Mutating a nanobody against a Streptomyces decoyicus tetratricopeptide repeat protein

The target is a tetratricopeptide repeat protein from Streptomyces decoyicus, or possibly one domain of it. The nanobody's site spans several helices and a loop.

Target sequence: MAASSLDNGSTLSSRHQLGRFLAVAGHAEEALRELRDVISEQEQLHGPDHPRTFDTCYDHACVTGVVCHPRQSRPLLLALERDCRRVLGDEHAQTVRVRERLAAGERPWNASGDE

Starting nanobody: QVQLVESGGGLVQAGDSLRLSCAASGRTFSIWTMAWFRQAPGKEREFVAAISWLSGITYYADSVRGRFTISKDNAKNTVNLRMNSLKSEDTAIYYCAASAGYLSSSAGSRDYYDYWGQGTQVTVSS

In silico complex, binder last:
């Protein structure tokens, strides 16, 4: 991934997808590292309250639950739901997604789509 | 769990500088946002500054912007508050706070933070 004159938003979208593919492939710790790096750059690029930042945070939180334990993902998901609700609204797809993940508890998650 | 211990408080004169430090221990791997709050006698705990543990992006309360600087050292698991041009209005107990949540515009709210230190007294005499 180059820090060239290319559109950083497009490059970050590709790196986010790489993080998802690493998680699906069972490389969960590599996935967490990549997703964390993308979040850091998204915070700098367009801020913590941007829908794309929320999207990456969601994936990072879910992979954290797979690698560590659902108990460790819960604080991340709770904070994310609150922020999504405040910024995007109660009925927004991203808000609903996080709420549904919280309600699923220890039910398995996967990067292709929630169960 | 996470434990936070503040240090560096004391009695100073108006116009002086002071540096507060907060050491985090325990399960610090789960911390994503750190902040300073303060509480003057008879008042509610108010936001001072916050920093993203990932990016280092900072937020400040209007009353301290330009005078205070929050910084972090991820290797030492510490967050610092350098306070310049202190005023009598800055007299308060200063609390370190940490959250498992990602940085957000909610970082100014007490309810955003999961872990709190015991506080360190800063007294600014005129």
């Amino acid at each position: 991934m180059a820090a060239s004159s290319l559109d950083n938003g497009s490059t970050l979208s590709s790196r986010h997808q790489l993080g998802r593919f690493l998680a699906v492939a069972g490389h969960a710790e590599e996935a967490l590292r990549e997703l964390r790096d993308v979040i850091s750059e998204q915070e700098q690029l367009h801020g913590p309250d941007h829908p794309r930042t929320f999207d990456t945070c969601y994936d990072h939180a879910c992979v954290t639950g797979v690698v560590c334990h659902p108990r460790q993902s819960r604080p991340l998901l709770l904070a994310l739901e609150r922020d999504c609700r405040r910024v995007l609204g109660d009925e927004h797809a991203q808000t609903v997604r996080v709420r549904e993940r919280l309600a699923a508890g220890e039910r398995p998650w996967n990067a292709s789509g929630d169960e | 769990q996470v434990q936070l211990v503040e240090s560096g408080g004391g009695l100073v004169q108006a116009g002086d500088s002071l540096r507060l430090s907060c050491a985090a221990s325990g399960r610090t791997f789960s911390i994503w946002t750190m902040a300073w709050f303060r509480q003057a006698p008879g008042k509610e705990r108010e936001f001072v500054a916050a920093i993203s543990w990932l990016s280092g992006i900072t937020y400040y309360a209007d009353s301290v912007r330009g005078r205070f600087t929050i910084s972090k050292d991820n290797a030492k698991n510490t967050v610092n508050l350098r306070m310049n041009s202190l005023k009598s209005e800055d007299t308060a107990i200063y609390y370190c706070a940490a959250s498992a949540g990602y940085l957000s515009s909610s970082a100014g709210s007490r309810d955003y933070y999961d872990y709190w230190g015991q506080g360190t007294q800063v007294t600014v005499s005129s």

Numbering runs sequentially along each chain, without an antibody scheme. Every structure and every verdict on binding here is computed, not measured.

At the start, the binder's CDR2 lies against the target helix carrying R36, I39, S40, E43 and Q44. CDR3 reaches the target's loop residues P48 and D49 and its helical residues C57, H60, A61, L76, R82, D83 and R86, while W32 of CDR1 rests on target R36, H60 and L76. Each trial mutates the working design, meaning the best so far, and is compared with it. Mutations are always in the binder.

1. S55I ranks far lower. In CDR2, S55 sits against the target's S40, E43 and Q44 and hydrogen bonds to E43. Isoleucine is bulkier and has no hydroxyl to offer the carboxylate, which may be the problem, although the variant cannot be placed reliably. The starting sequence remains the working design.

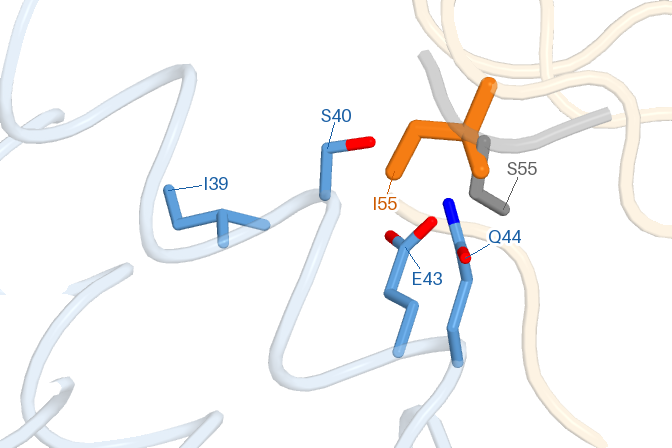
S55I laid onto the earlier design's pose near target I39, S40, E43 and Q44, with the old side chain gray, the new one orange and target residues blue. The close-ups each come from a single predicted structure, whose polar contacts are dashed; only those that persist from model to model count as bonds in the text.

2. With A100E, the modelled interface improves. This CDR3 alanine only grazes the target's P75 and L76, whereas glutamate rests against P75, probably because its longer side chain spans the gap. Binder Y102 also gains packing on target H60 and A61, while binder L54 loses target I39 and binder S105 loses its backbone hydrogen bond to target D49. A100E is carried forward.

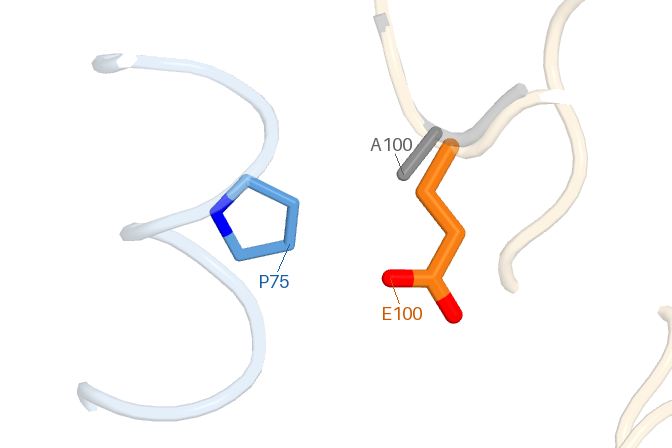
A100E beside target P75.

3. S55T is predicted to be neutral. Threonine keeps the hydrogen bond to target E43, and its packing shifts from the target's S40, E43 and Q44 to I39 and S40. Other contacts rearrange: binder F29 meets target Q72, for example, while binder S52 loses its bond to E43. Since threonine is branched like isoleucine, its smaller size and hydroxyl likely explain the tolerance. S55 stays.

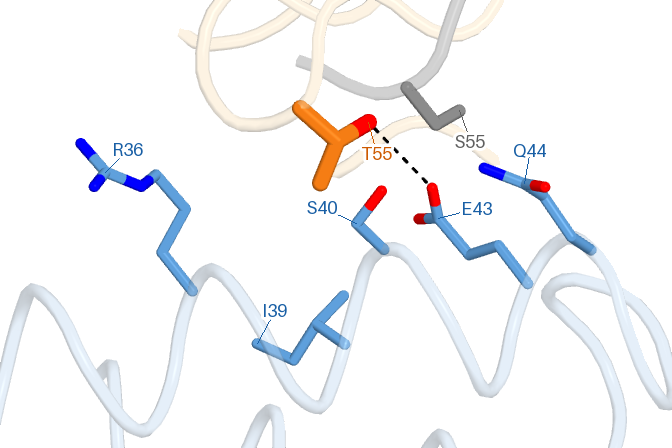
S55T with target R36, I39, S40, E43 and Q44.

4. I57H ranks about the same as the working design. The CDR2 isoleucine leans on the target's E43 and Q44. Histidine trades Q44 for target P48 and adds a hydrogen bond to the E43 backbone. In CDR3, bonds to target D49 and D83 appear, but contacts with target A61 and R86 go, so gains and losses may cancel. The mutation is not kept.

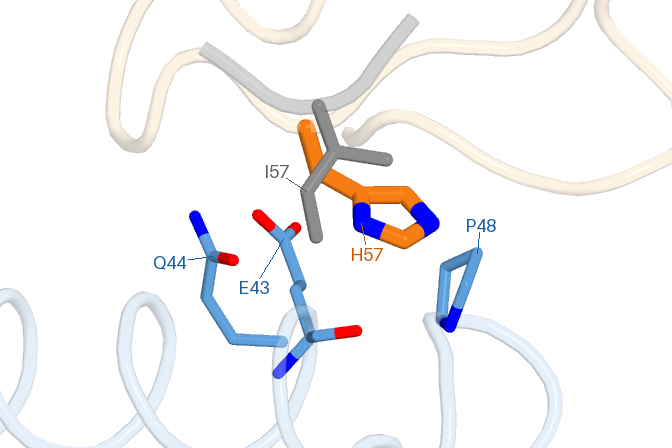
I57H with target E43, Q44 and P48.

5. Predicted binding is much weaker with L103R. In CDR3, L103 lies against the target's E43 and P48. Arginine might look attractive beside a glutamate, but no dependable bound arrangement emerges. A plausible reading is that this spot needs nonpolar packing against the proline ring, which a long, charged side chain supplies poorly. The working design is unchanged.

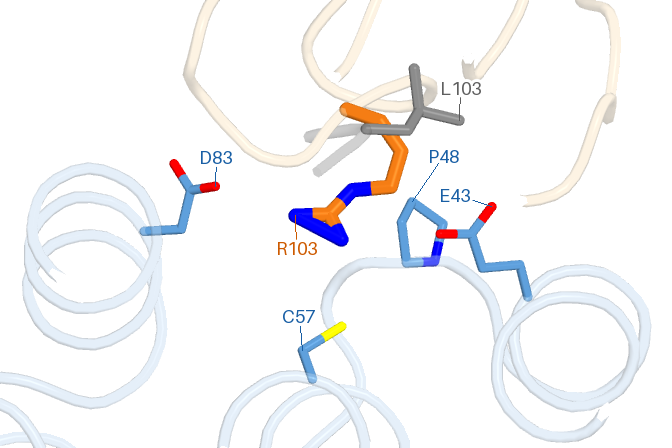
L103R with target E43, P48, C57 and D83.

6. S52D is predicted to destabilize the complex severely. S52 of CDR2 hydrogen bonds to target E43. Aspartate would replace that donor with a negative charge next to another, so repulsion is a reasonable suspect, though the variant's model is too uncertain to show it. S52 is retained.

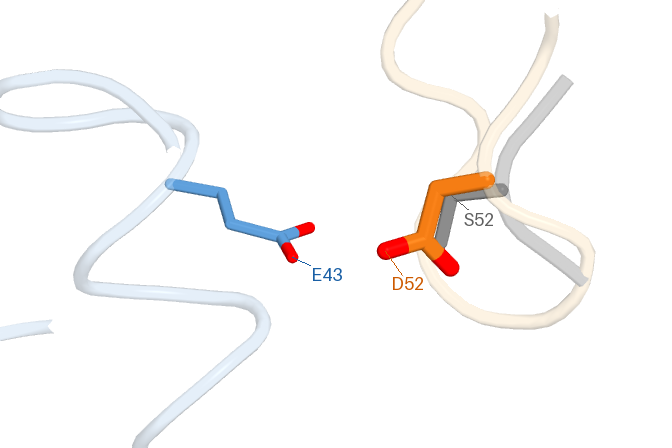
S52D beside target E43.

7. S104A is predicted to be strongly deleterious. In the working design, this CDR3 serine hydrogen bonds to the target's D83 and R86. The variant has no trustworthy pose, but alanine differs only by the missing hydroxyl, which suggests that this group helps anchor the loop. The mutation is dropped.

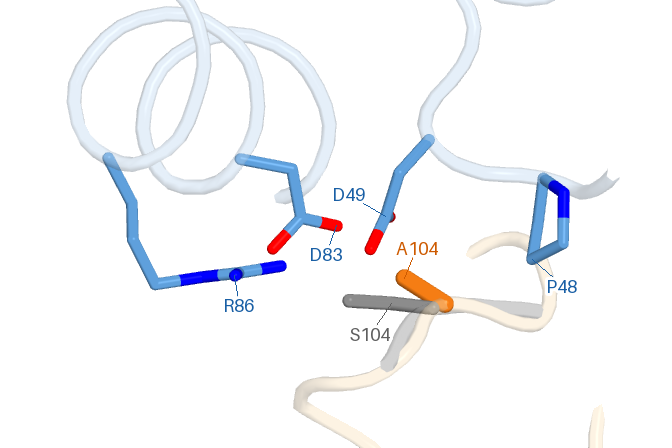
S104A with target P48, D49, D83 and R86.

8. S105G ranks higher. The CDR3 serine hydrogen bonds to the target's D49 and R86, whereas glycine holds D49 through its backbone. Binder S104 settles against target D83 but loses its bond to R86, binder L54 regains target I39, and binder Y102 loses packing on target A61. These exchanges do not clearly explain the gain; glycine's flexibility may let the loop seat better. S105G joins A100E in the working design.

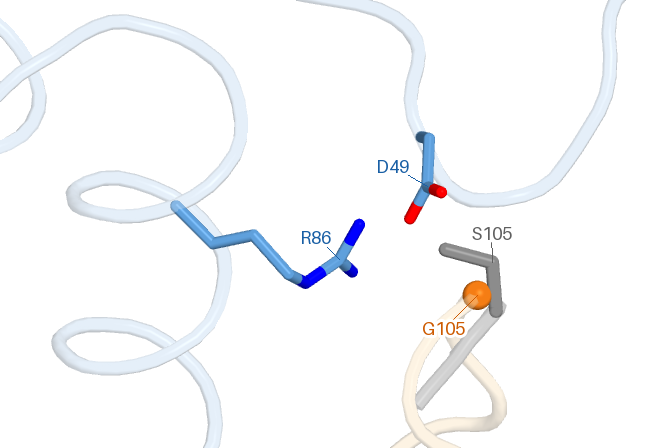
S105G with target D49 and R86.

9. Predicted binding is stronger with I57V+L103F. Binder I57 by now contacts only target E43, while valine touches both E43 and Q44. Binder L103 has come to merely brush the target's E43 and P48, and phenylalanine packs against both, as might be expected of a broad aromatic ring beside a proline. Binder Y102 recovers its packing on target A61, and binder W32 loses target R36. Neither mutation is tested alone, so the credit cannot be divided. Both are carried forward.

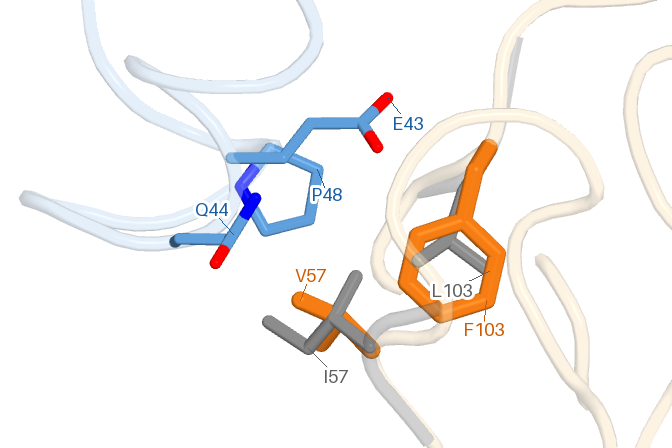
I57V+L103F with target E43, Q44 and P48.

10. The modelled interface deteriorates sharply with Y102S. This CDR3 tyrosine nestles among the target's C57, H60, A61 and L76, hydrogen bonding to H60 and to the backbone of C57 and A61. Serine makes only glancing contact with target C57 and D83. It still has a hydroxyl, but apparently the ring is needed to fill the space and bring that group to its partners. Y102 stays.

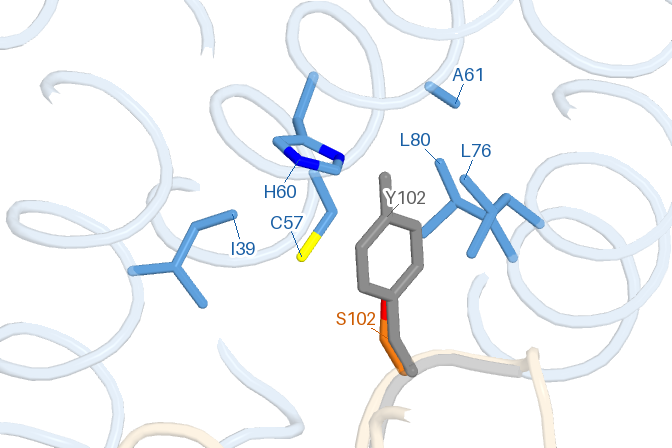
Y102S with target I39, C57, H60, A61, L76 and L80.

11. S52K+S104D ranks far lower. The pair removes the serines that hydrogen bond to target E43 and D83, respectively, and leaves the nanobody's placement uncertain. Aspartate may repel D83, and lysine may be too long for its spot despite complementing E43 in charge. Either or both could be responsible, and neither is kept.

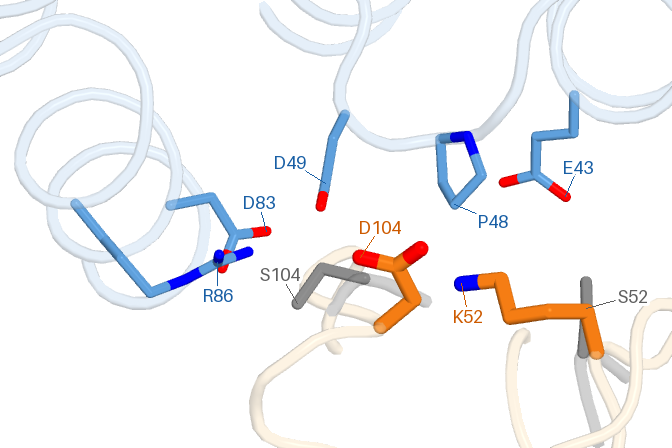
S52K+S104D with target E43, P48, D49, D83 and R86.

12. S104Q makes predicted binding much weaker. Glutamine lies against the target's F54 and D83 but lacks serine's hydrogen bond to D83. A new backbone bond from binder S106 to D83 and contact between binder Y112 and target A79 do not compensate. Together with S104A, this suggests that the position needs a hydroxyl on a short side chain. S104 remains.

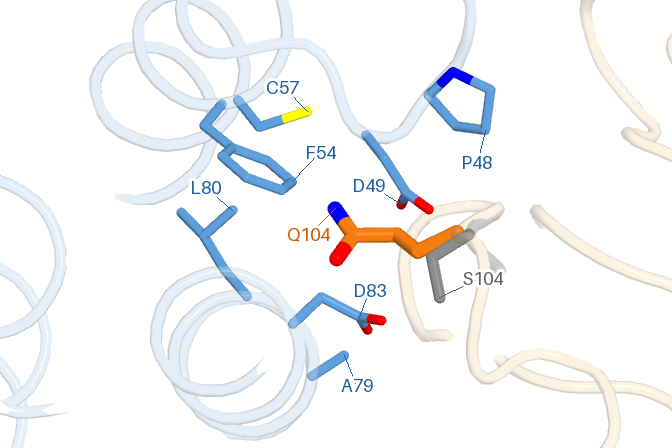
S104Q with target P48, D49, F54, C57, A79, L80 and D83.

13. S55N is predicted to be deleterious. Asparagine keeps the hydrogen bond to target E43 and adds bonds to the side chain and backbone of target S40, but gives up packing on E43 and Q44. Binder F103 also loses E43, while binder Y112 gains target A79 and D83. The lost packing may outweigh the extra bonds, consistent with a small hydroxyl side chain fitting best here. The working design keeps S55.

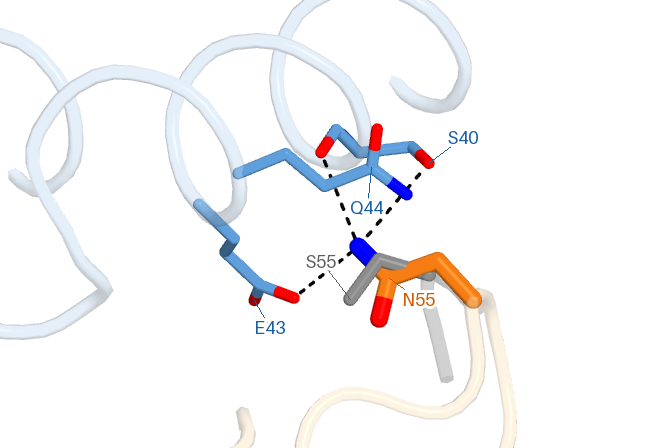
S55N with target S40, E43 and Q44.

14. With S52Y, the modelled interface deteriorates greatly. Serine's hydrogen bond to target E43 is made at short reach, and tyrosine carries its hydroxyl much farther out on a bulky ring. Crowding is a likely cause, though there is no reliable pose to confirm it. The mutation is discarded.

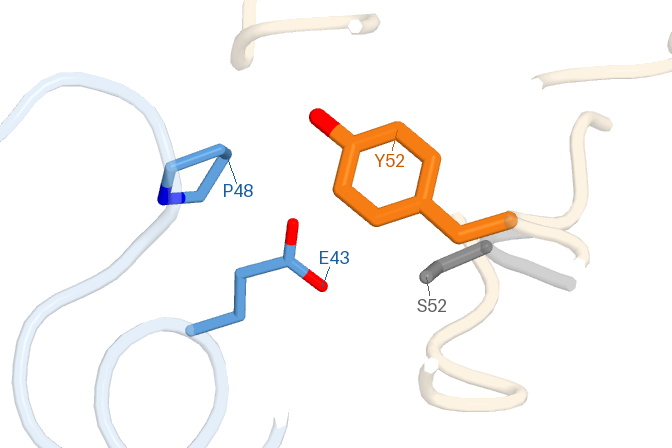
S52Y with target E43 and P48.

15. S55N+F103N is predicted to destabilize the complex greatly. It replaces both the serine bonded to target E43 and the ring lying on target E43 and P48, and the new contacts cannot be assigned with confidence. S55N alone costs less, so losing nonpolar packing at binder position 103 probably adds to the damage. Neither mutation is adopted.

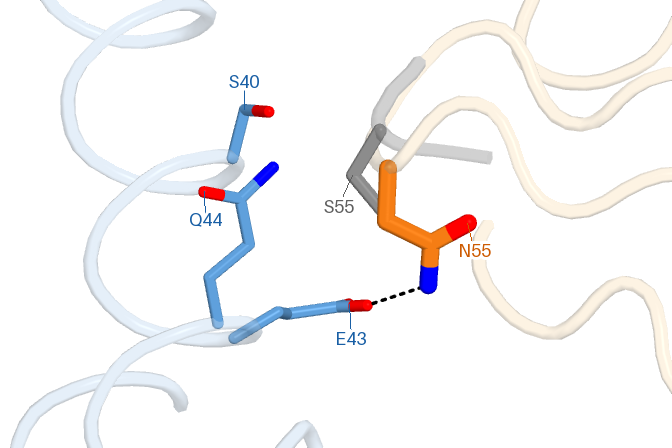
The S55N mutation of this pair, with target S40, E43 and Q44.

The best design overall is A100E+S105G+I57V+L103F. It ranks far higher than the starting nanobody, and its interface is predicted with confidence.

Final sequence: QVQLVESGGGLVQAGDSLRLSCAASGRTFSIWTMAWFRQAPGKEREFVAAISWLSGVTYYADSVRGRFTISKDNAKNTVNLRMNSLKSEDTAIYYCAASEGYFSGSAGSRDYYDYWGQGTQVTVSS

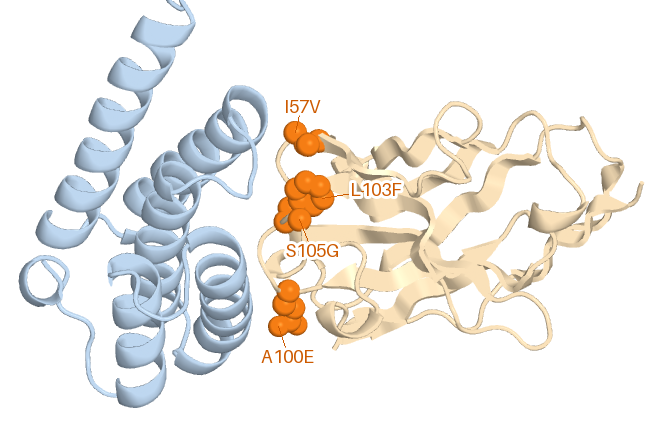
The whole final complex, with the target pale blue, the binder pale orange and side chains that differ from the start as orange spheres.

Against this target, the predictions favor small hydroxyl side chains facing the acidic residues: binder S52 and S55 at target E43, with threonine tolerated at 55, and binder S104 at target D83. They also favor tyrosine at binder position 102, packing and hydrogen bonding among target C57, H60, A61 and L76, and a sizeable nonpolar residue at 103 against target P48, best seen as F103 together with V57. Glutamate at binder position 100, reaching target P75, and glycine at 105, with its backbone bonded to target D49, each improve the modelled interface. Binder W32, L54 and S106 also make contacts, but their preferences are untested.

The predictions argue against bulk or negative charge at binder position 52, isoleucine or asparagine at 55, shrinking Y102 to serine, charged or polar replacements at 103, and removing the hydroxyl at 104. An added hydrogen bond or an opposite charge nearby is not enough on its own here; the side chain apparently has to fit the space as well.